Shaping a nanobody against a Thermodesulfobacterium DUF448 protein

How does a binder grip a surface that is both greasy and charged? On this DUF448 domain-containing protein from Thermodesulfobacterium, the site mixes leucines and an alanine with lysines and arginines, then runs into a largely polar loop. A partner has to cover the hydrocarbon without stranding the charges. All structures and outcomes here come from computer prediction, with no laboratory measurement.

Target: MVKKGHIPERTCVFCKKRAPKTDFFRFTNQKGNLVFDPEQKLEGRGAYLCKECFDKKDNLKVRAKLLRALRLNLSSDE

Starting nanobody: QVQLVESGGGLVRPGGSLRLSCAASGSTSNIGVMGWYRQAPGKQRELVARIYSDGYTDYADSVKGRFTISRDNAKNAVYLQMNSLKPEDTAVYYCNAIDLRDLKKRYWGQGTQVTVSS

Predicted structure:
């Protein structure tokens, strides 16, 4: 008997909704750049948004939390 | 495209207070981090405090409990309330702003002198 696949849960970095990761939109940090990972296959630290927060990902409050979750260093020492 | 103008610096005795202000003008719609750095003579510029568009704040350990950063998003202004000032706080204080849609767009003010002396 084959058991149905388990889908790990994730937490939206903005609203804190918890759900299976297939309900979420993944972003990652690639060499200091925020990269959308729609297939959830890219290497490295991921940050997740639920659908509602993804629809407003251009809002600066959502963007700030996303960048901090991904350790995108906002230092001004450059 | 963005200009930052600091104000509020000056000479104050130890234990005194100052309030720094920084106003951003120009193409400010994507400015999502604003803050204060300081540089004393012969030293590297260091973070003092910054505030993100979601309200999250960072402080240098040396100023925690004494300094408070706040932001007026409608005015694109940031403020630094500096209490219990010490001679070691003497520096030029620079306002900084970062565009969150293009992280290469980073802006600095001209600096305002803060001097804490007996």
């Amino acid at each position: 008997m084959v058991k149905k696949g388990h889908i790990p849960e994730r937490t939206c970095v903005f609203c804190k909704k918890r759900a299976p990761k297939t309900d979420f939109f993944r972003f990652t940090n690639q060499k200091g750049n925020l990269v959308f990972d729609p297939e959830q296959k890219l290497e490295g630290r991921g940050a997740y948004l639920c659908k509602e927060c993804f629809d407003k990902k251009d809002n600066l409050k959502v963007r700030a939390k996303l960048l901090r979750a991904l350790r995108l260093n906002l230092s001004s020492d450059e | 495209q963005v200009q930052l103008v600091e104000s509020g610096g000056g000479l104050v005795r130890p234990g005194g207070s100052l309030r720094l202000s920084c106003a951003a003008s120009g193409s400010t719609s994507n400015i999502g981090v604003m803050g204060w750095y300081r540089q004393a003579p012969g030293k590297q510029r260091e973070l003092v405090a910054r505030i993100y568009s979601d309200g999250y704040t960072d402080y240098a350990d040396s100023v925690k409990g004494r300094f408070t950063i706040s932001r007026d998003n409608a005015k694109n202004a940031v403020y630094l309330q500096m209490n219990s000032l010490k001679p070691e706080d003497t520096a030029v204080y620079y306002c900084n702003a970062i565009d969150l849609r293009d992280l290469k767009k980073r802006y600095w003010g001209q600096g305002t002198q803060v001097t804490v002396s007996s």

Numbering runs sequentially along each chain, without an antibody scheme. The binder's CDR2 and CDR3 loops meet the target's helical surface from L60 to R68, and CDR3 also reaches the target loop around L74. Each step edits the working design, the best nanobody so far, and is compared with it.

Step 1. What comes of S to Y at position 29 with L to V at position 100?

Result: Predicted binding is much weaker, and both edits are dropped. Binder S29 in CDR1 only grazes target L60, while L100 in CDR3 rests against target R63, A64 and L67. Valine may be too short to fill that space, but the variant has no reliable pose, and the bulky tyrosine could also be responsible.

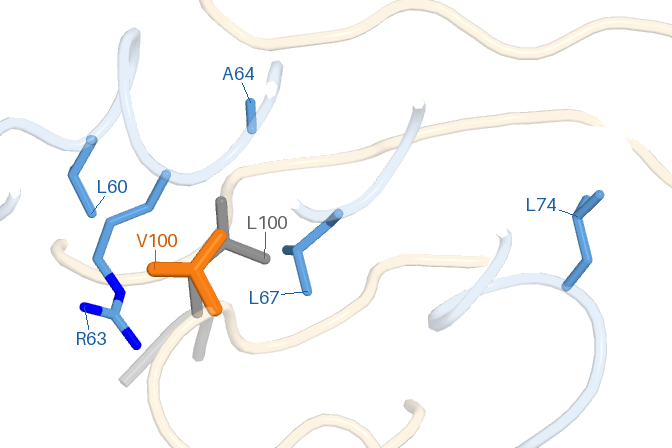
L to V at position 100, with the old side chain gray, the new one orange, and target residues including R63, A64 and L67 blue. Each close-up shows one of several predicted models, with close polar atoms joined by dashes; the text counts only contacts that most of the models share.

Step 2. How does Y to L at position 52 fare alongside R to E at position 101?

Result: The calculation strongly disfavors the pair and finds no dependable pose. Binder Y52 in CDR2 lies against target A64, R68 and L74, and R101 in CDR3 forms a salt bridge with target D58. Losing the flat ring could be costly, as could placing one acid beside another.

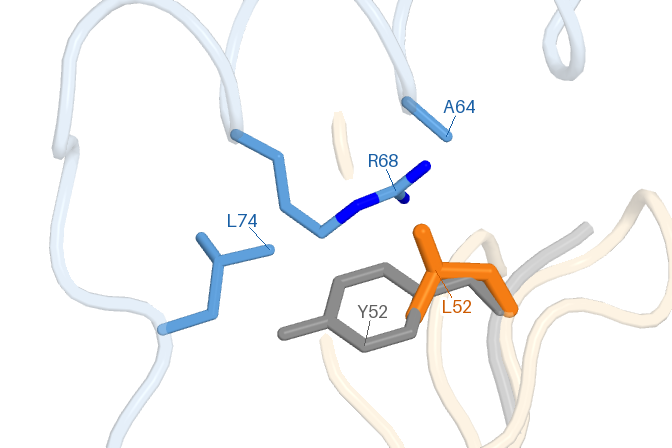
Y to L at position 52, overlaid on the earlier pose near target A64, R68 and L74.

Step 3. What about Y to R at position 52 and R to Y at position 101?

Result: This variant is inferior by the score. Its placement is uncertain, but an arginine at 52 would face the like charge of target R68, and a tyrosine at 101 cannot form the salt bridge to target D58. The two effects cannot be separated.

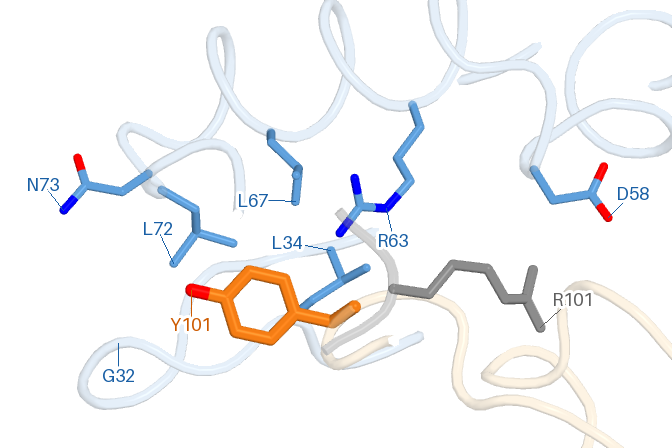
R to Y at position 101, with target residues including D58, R63 and L67.

Step 4. What follows from S to T at position 29 and N to L at position 96?

Result: The edits are predicted to be tolerated, but with no gain they are not kept. Binder T29 brushes target L60 as serine does. In CDR3, L96 gives up the asparagine's hydrogen bond to target S76, while binder R106 gains a hydrogen bond to the target's L74 backbone and contact with its E78. The lost bond seems dispensable, or else compensated.

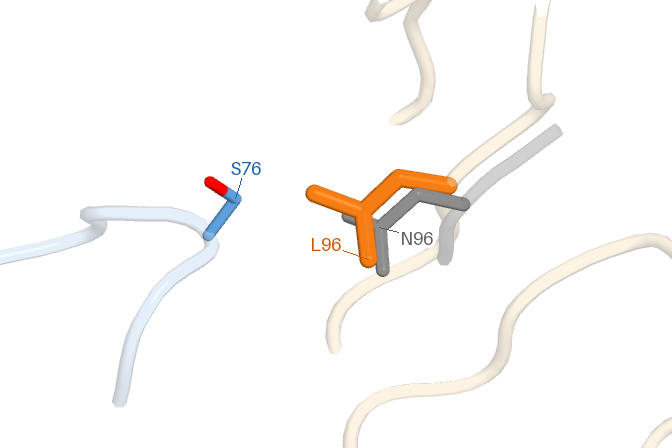
N to L at position 96, beside target S76.

Step 5. What does I to H at position 98 do?

Result: It is predicted to be severely damaging. Binder I98 in CDR3 makes a hydrophobic contact with target L74, and with histidine the complex no longer settles convincingly. A polar ring is probably a poor substitute for branched hydrocarbon here.

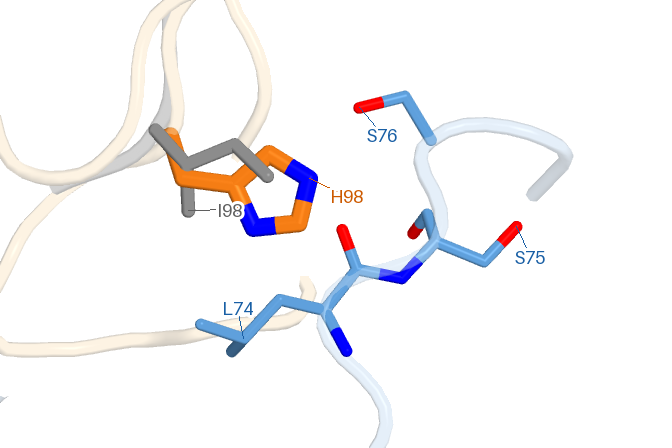
I to H at position 98, overlaid on the earlier pose near target L74, S75 and S76.

Step 6. How does S to T at position 29 combine with D to Y at position 54?

Result: Predicted binding falls steeply, leaving no trustworthy pose. Binder D54 in CDR2 sits against target K61 and K65 and forms salt bridges with K65 and R68. Since T29 belongs to the tolerated pair in step 4, suspicion falls on replacing this acid with a large neutral ring.

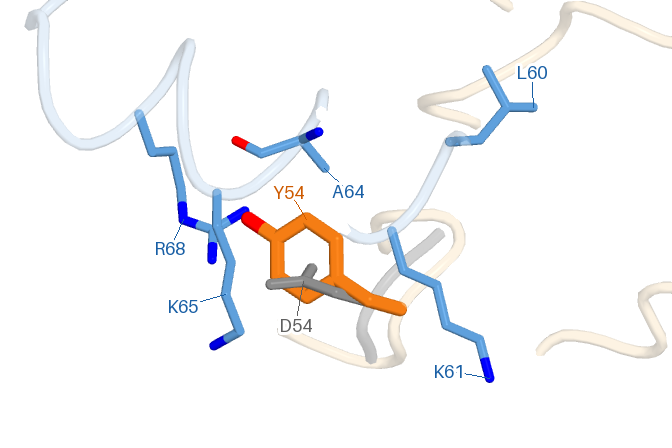
D to Y at position 54, overlaid on the earlier pose near target K61, K65 and R68.

Step 7. Where do L to H at position 100 and R to Y at position 106 lead?

Result: The variant is far inferior by the score and cannot be placed with confidence. Histidine brings polarity to the binder position covering target A64 and L67. Tyrosine removes the CDR3 arginine that donates a hydrogen bond to the target's S75 backbone. Either could explain the loss.

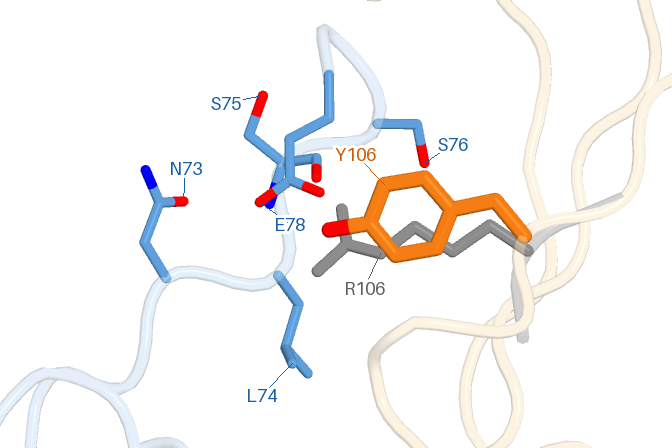
R to Y at position 106, overlaid on the earlier pose near target L74, S75 and E78.

Step 8. And R to N at position 101 with R to F at position 106?

Result: These edits are heavily disfavored by the calculation, with no clear pose. Asparagine is short and neutral, so it cannot keep the salt bridge to target D58, and the phenylalanine ring has no donor for the target's S75 backbone. Their shares of the loss are unknown.

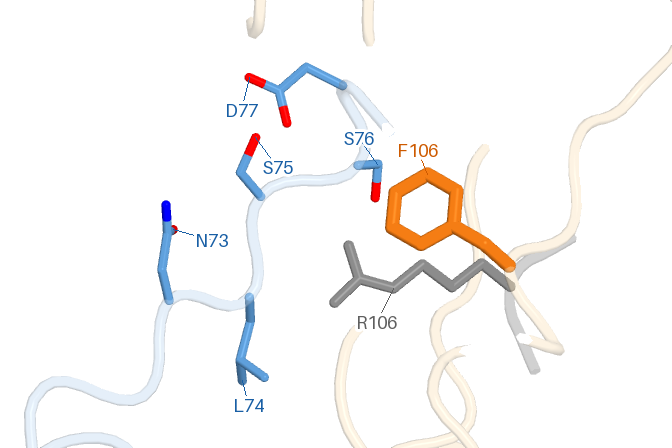
R to F at position 106, overlaid on the earlier pose near target L74, S75 and S76.

Step 9. What happens with D to G at position 54 alone?

Result: Predicted binding is far weaker, and the pose becomes unreliable. Glycine removes the carboxylate that pairs with target K65 and R68, and may also loosen CDR2. Together with step 6, this suggests that the basic patch needs its acidic partner.

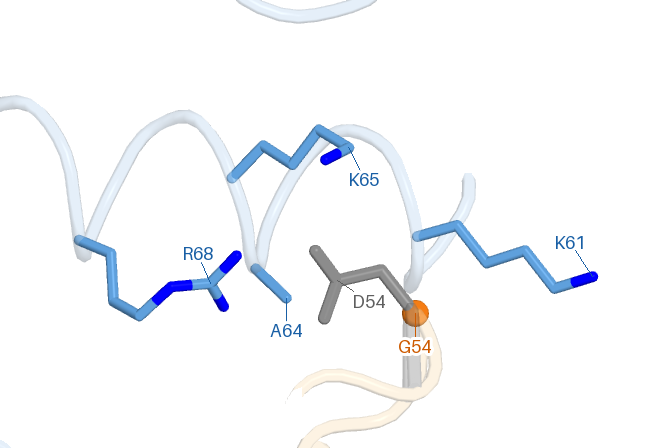
D to G at position 54, overlaid on the earlier pose near target K61, K65 and R68.

Step 10. What is the effect of Y to S at position 56 and L to I at position 100?

Result: The combination is predicted to be very damaging and yields no firm pose. Binder Y56 in CDR2 leans on target R68, which serine probably cannot reach. Isoleucine stays hydrophobic but branches nearer the backbone, so it may fit target A64 and L67 less well. Neither edit is isolated.

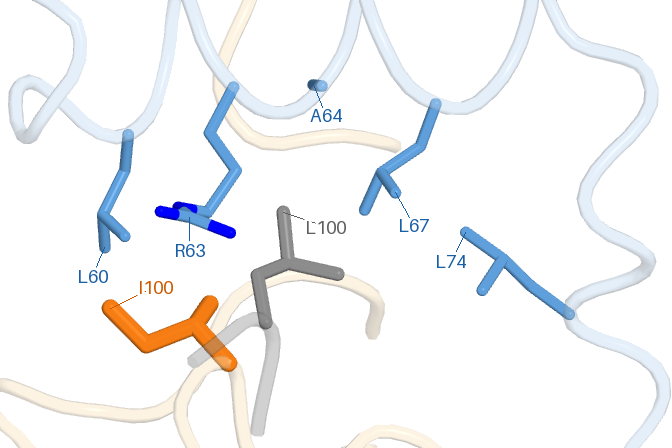
L to I at position 100, overlaid on the earlier pose near target R63, A64 and L67.

Step 11. How do S to T at position 53 and L to Y at position 100 perform?

Result: The calculation ranks them well below the working design. Binder S53 in CDR2 touches target L60 and hydrogen-bonds to its backbone. An extra methyl there, or a large ring at 100, could crowd the helix, though without a credible pose this is conjecture.

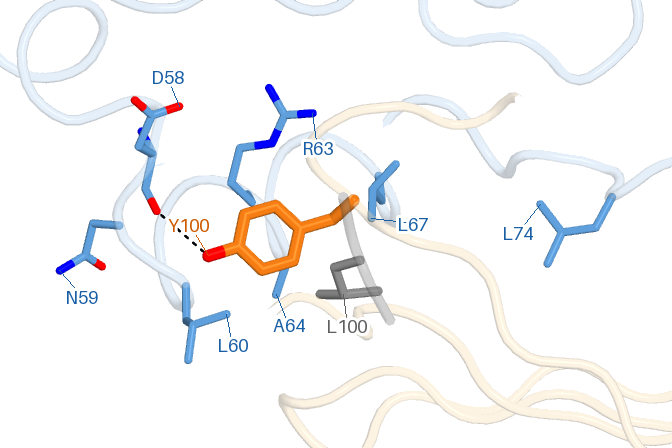
L to Y at position 100, with target residues including L60, R63, A64 and L67.

Step 12. What of S to R at position 53 with D to G at position 54?

Result: Predicted binding is much weaker, with no stable placement. G54 does comparable harm alone, so little can be learned about R53, except that it offers no rescue beside the positively charged target K61 and K65.

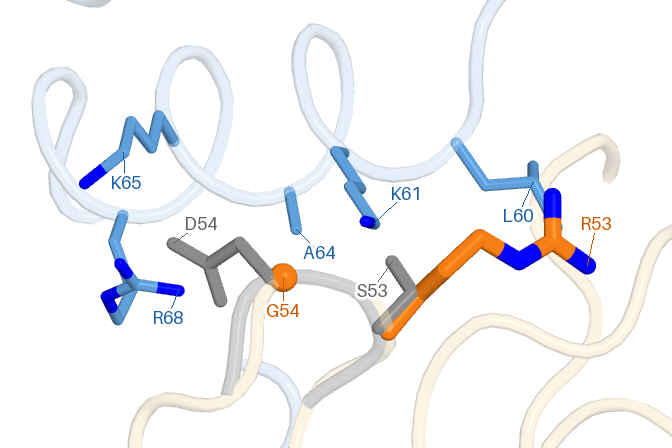
S to R at position 53 and D to G at position 54, overlaid on the earlier pose near target L60, K61, K65 and R68.

Step 13. What does Y to W at position 52 do?

Result: The edit is predicted to be advantageous and enters the working design. Binder W52 meets the same target residues as tyrosine, A64, R68 and L74, while binder L100 loses its packing against target R63. The broader ring plausibly covers both the hydrocarbon and the arginine more fully, consistent with the poorer showing of variants carrying leucine or arginine here.

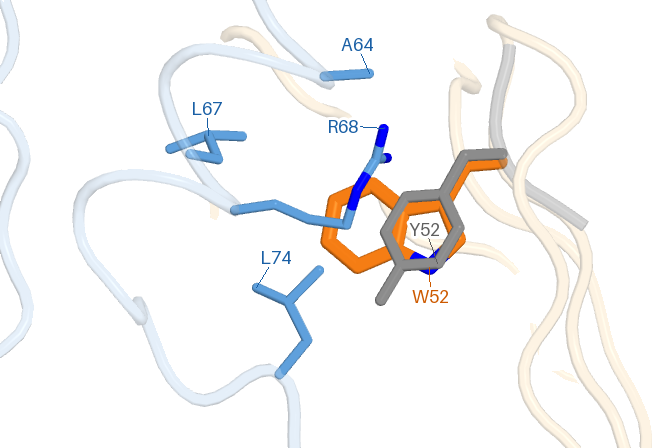
Y to W at position 52, with target A64, L67, R68 and L74.

Step 14. What comes of W to D at position 52 and Y to N at position 56?

Result: The pair is strongly disfavored, and no convincing complex emerges. Both binder rings flanking target R68 give way to small polar groups. Aspartate might attract the arginine, but that apparently cannot repay the lost surface contact.

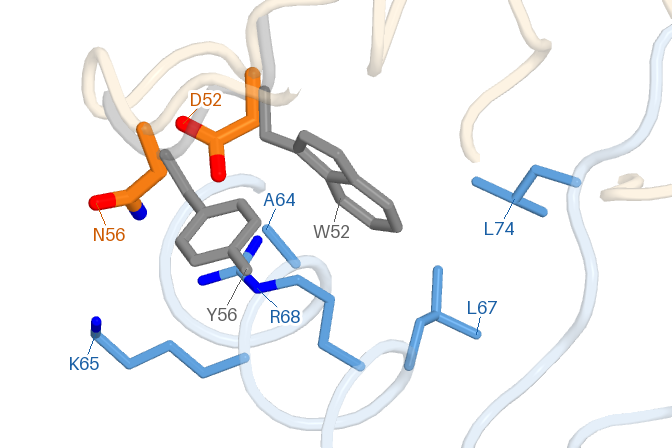
W to D at position 52 and Y to N at position 56, overlaid on the earlier pose near target A64, R68 and L74.

Step 15. How about S to Q at position 53 and L to I at position 103?

Result: This design is far inferior by the score. Binder Q53 still touches target L60 but loses the backbone hydrogen bond. In CDR3, I103 keeps target L74 but lets go of L67. Binder D54 also loses contact with target K61 and A64, and framework Y37 its packing on target S76, suggesting that one or both edits shift the wider fit.

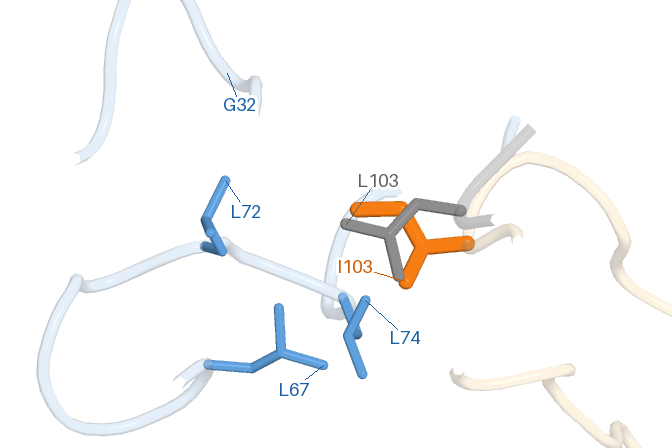
L to I at position 103, with target residues including L67, L72 and L74.

Step 16. What follows from L to P at position 100 and R to E at position 101?

Result: Predicted binding drops sharply, and the pose is uncertain. In the working design, binder L100 now makes a backbone hydrogen bond to target R63 besides covering A64 and L67. Proline could distort that loop, while glutamate may repel target D58.

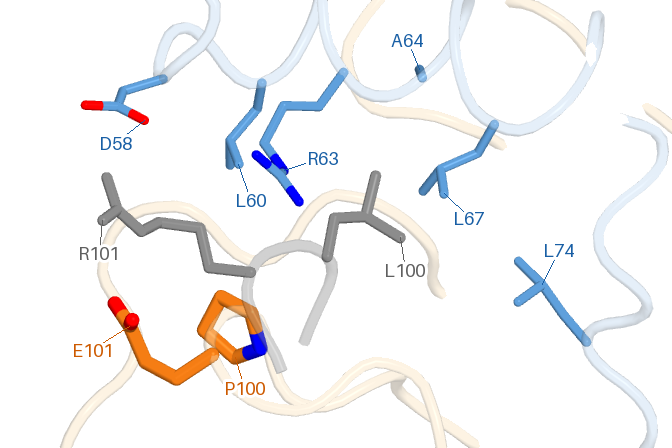
L to P at position 100 and R to E at position 101, overlaid on the earlier pose near target D58, R63 and L67.

Step 17. How do R to L at position 101 and K to R at position 104 fare?

Result: The calculation favors them, and both are carried forward. Binder L101 gives up the salt bridge but still lies against target D58 and R63 and adds L60. Position 104 in CDR3 has no lasting target contact either way. Binder V33 gains contact with target L74, while L100 loses its hydrogen bond to target R63. The salt bridge thus appears dispensable, and hydrophobic packing may explain the gain, though R104 could contribute indirectly.

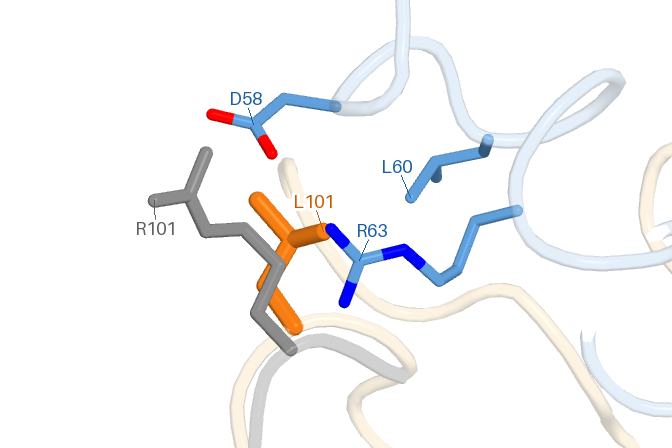
R to L at position 101, with target D58, L60 and R63.

Step 18. What does R to L at position 106 do?

Result: It is predicted to be highly damaging, with no dependable pose. Binder R106 lies along target L74 and E78 and hydrogen-bonds to the S75 backbone. Leucine, like the aromatic replacements earlier, lacks the positively charged donor group that this polar loop seems to prefer.

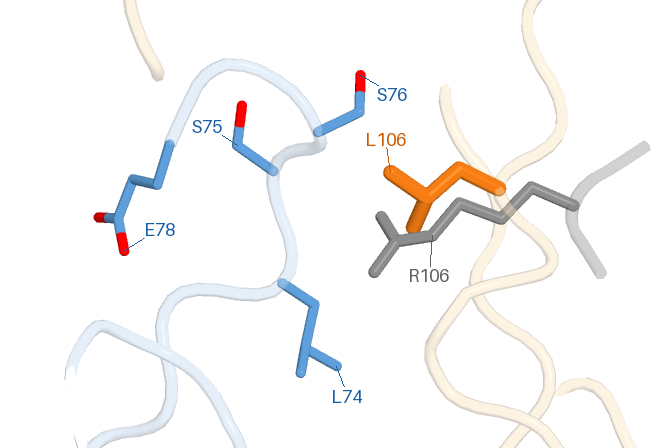
R to L at position 106, overlaid on the earlier pose near target L74, S75 and E78.

Step 19. What happens with N to G at position 30 and G to D at position 55?

Result: Predicted binding is stronger, and both edits are kept. Position 30 in CDR1 only skims target L60 before and after, and position 55 in CDR2 makes no persistent target contact. Binder L100 regains its backbone hydrogen bond to target R63, while binder V33 and D54 lose contact with target L74 and A64, respectively. These contacts do not clearly explain the gain.

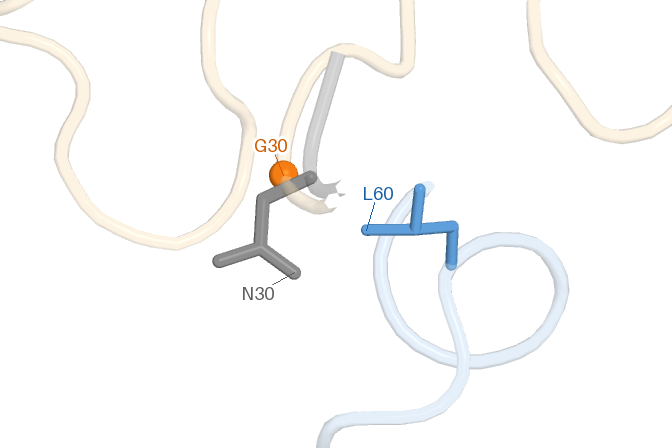
N to G at position 30, beside target L60.

The design from step 19 is the best overall, with a confidently modelled interface and much stronger predicted binding than the start. It carries G30, W52, D55, L101 and R104.

Final nanobody: QVQLVESGGGLVRPGGSLRLSCAASGSTSGIGVMGWYRQAPGKQRELVARIWSDDYTDYADSVKGRFTISRDNAKNAVYLQMNSLKPEDTAVYYCNAIDLLDLRKRYWGQGTQVTVSS

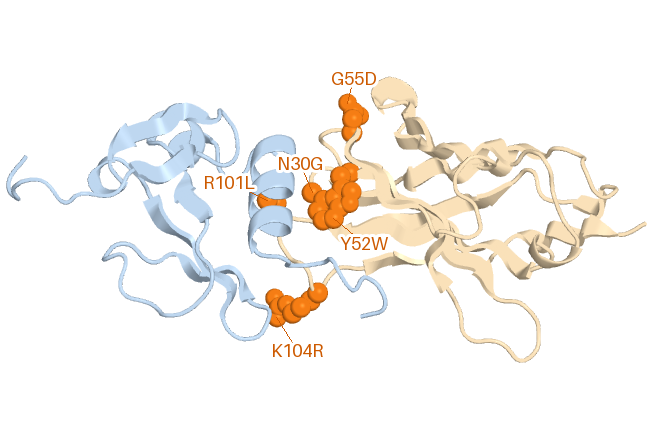
The final complex, with the target pale blue, the binder pale orange, and side chains that differ from the start as orange spheres.

What does this target want from a binder? In CDR2, the predictions favor tryptophan at 52 over target A64 and R68, and aspartate at 54 paired with target K65 and R68. They also favor keeping serine at 53 against the target's L60 backbone and tyrosine at 56 beside its R68, though these are only changed alongside other edits.

In CDR3, they favor isoleucine at 98 and leucines at 100, 101 and 103, with the evidence for the leucines coming from paired edits. The leucines cover the target surface around L60, R63, A64 and L67. The target loop appears to want polar partners: in the final model, binder R106 hydrogen-bonds to target N73 and touches E78, binder R50 bonds to the N73 and L74 backbone, and binder Y37 bonds to target S76.

The predictions argue against removing the acid at 54, putting histidine at 98, or making 106 hydrophobic. Less directly, they discourage giving up the aromatic ring at 52, reshaping the leucines at 100 and 103, or placing glutamate at 101 beside target D58.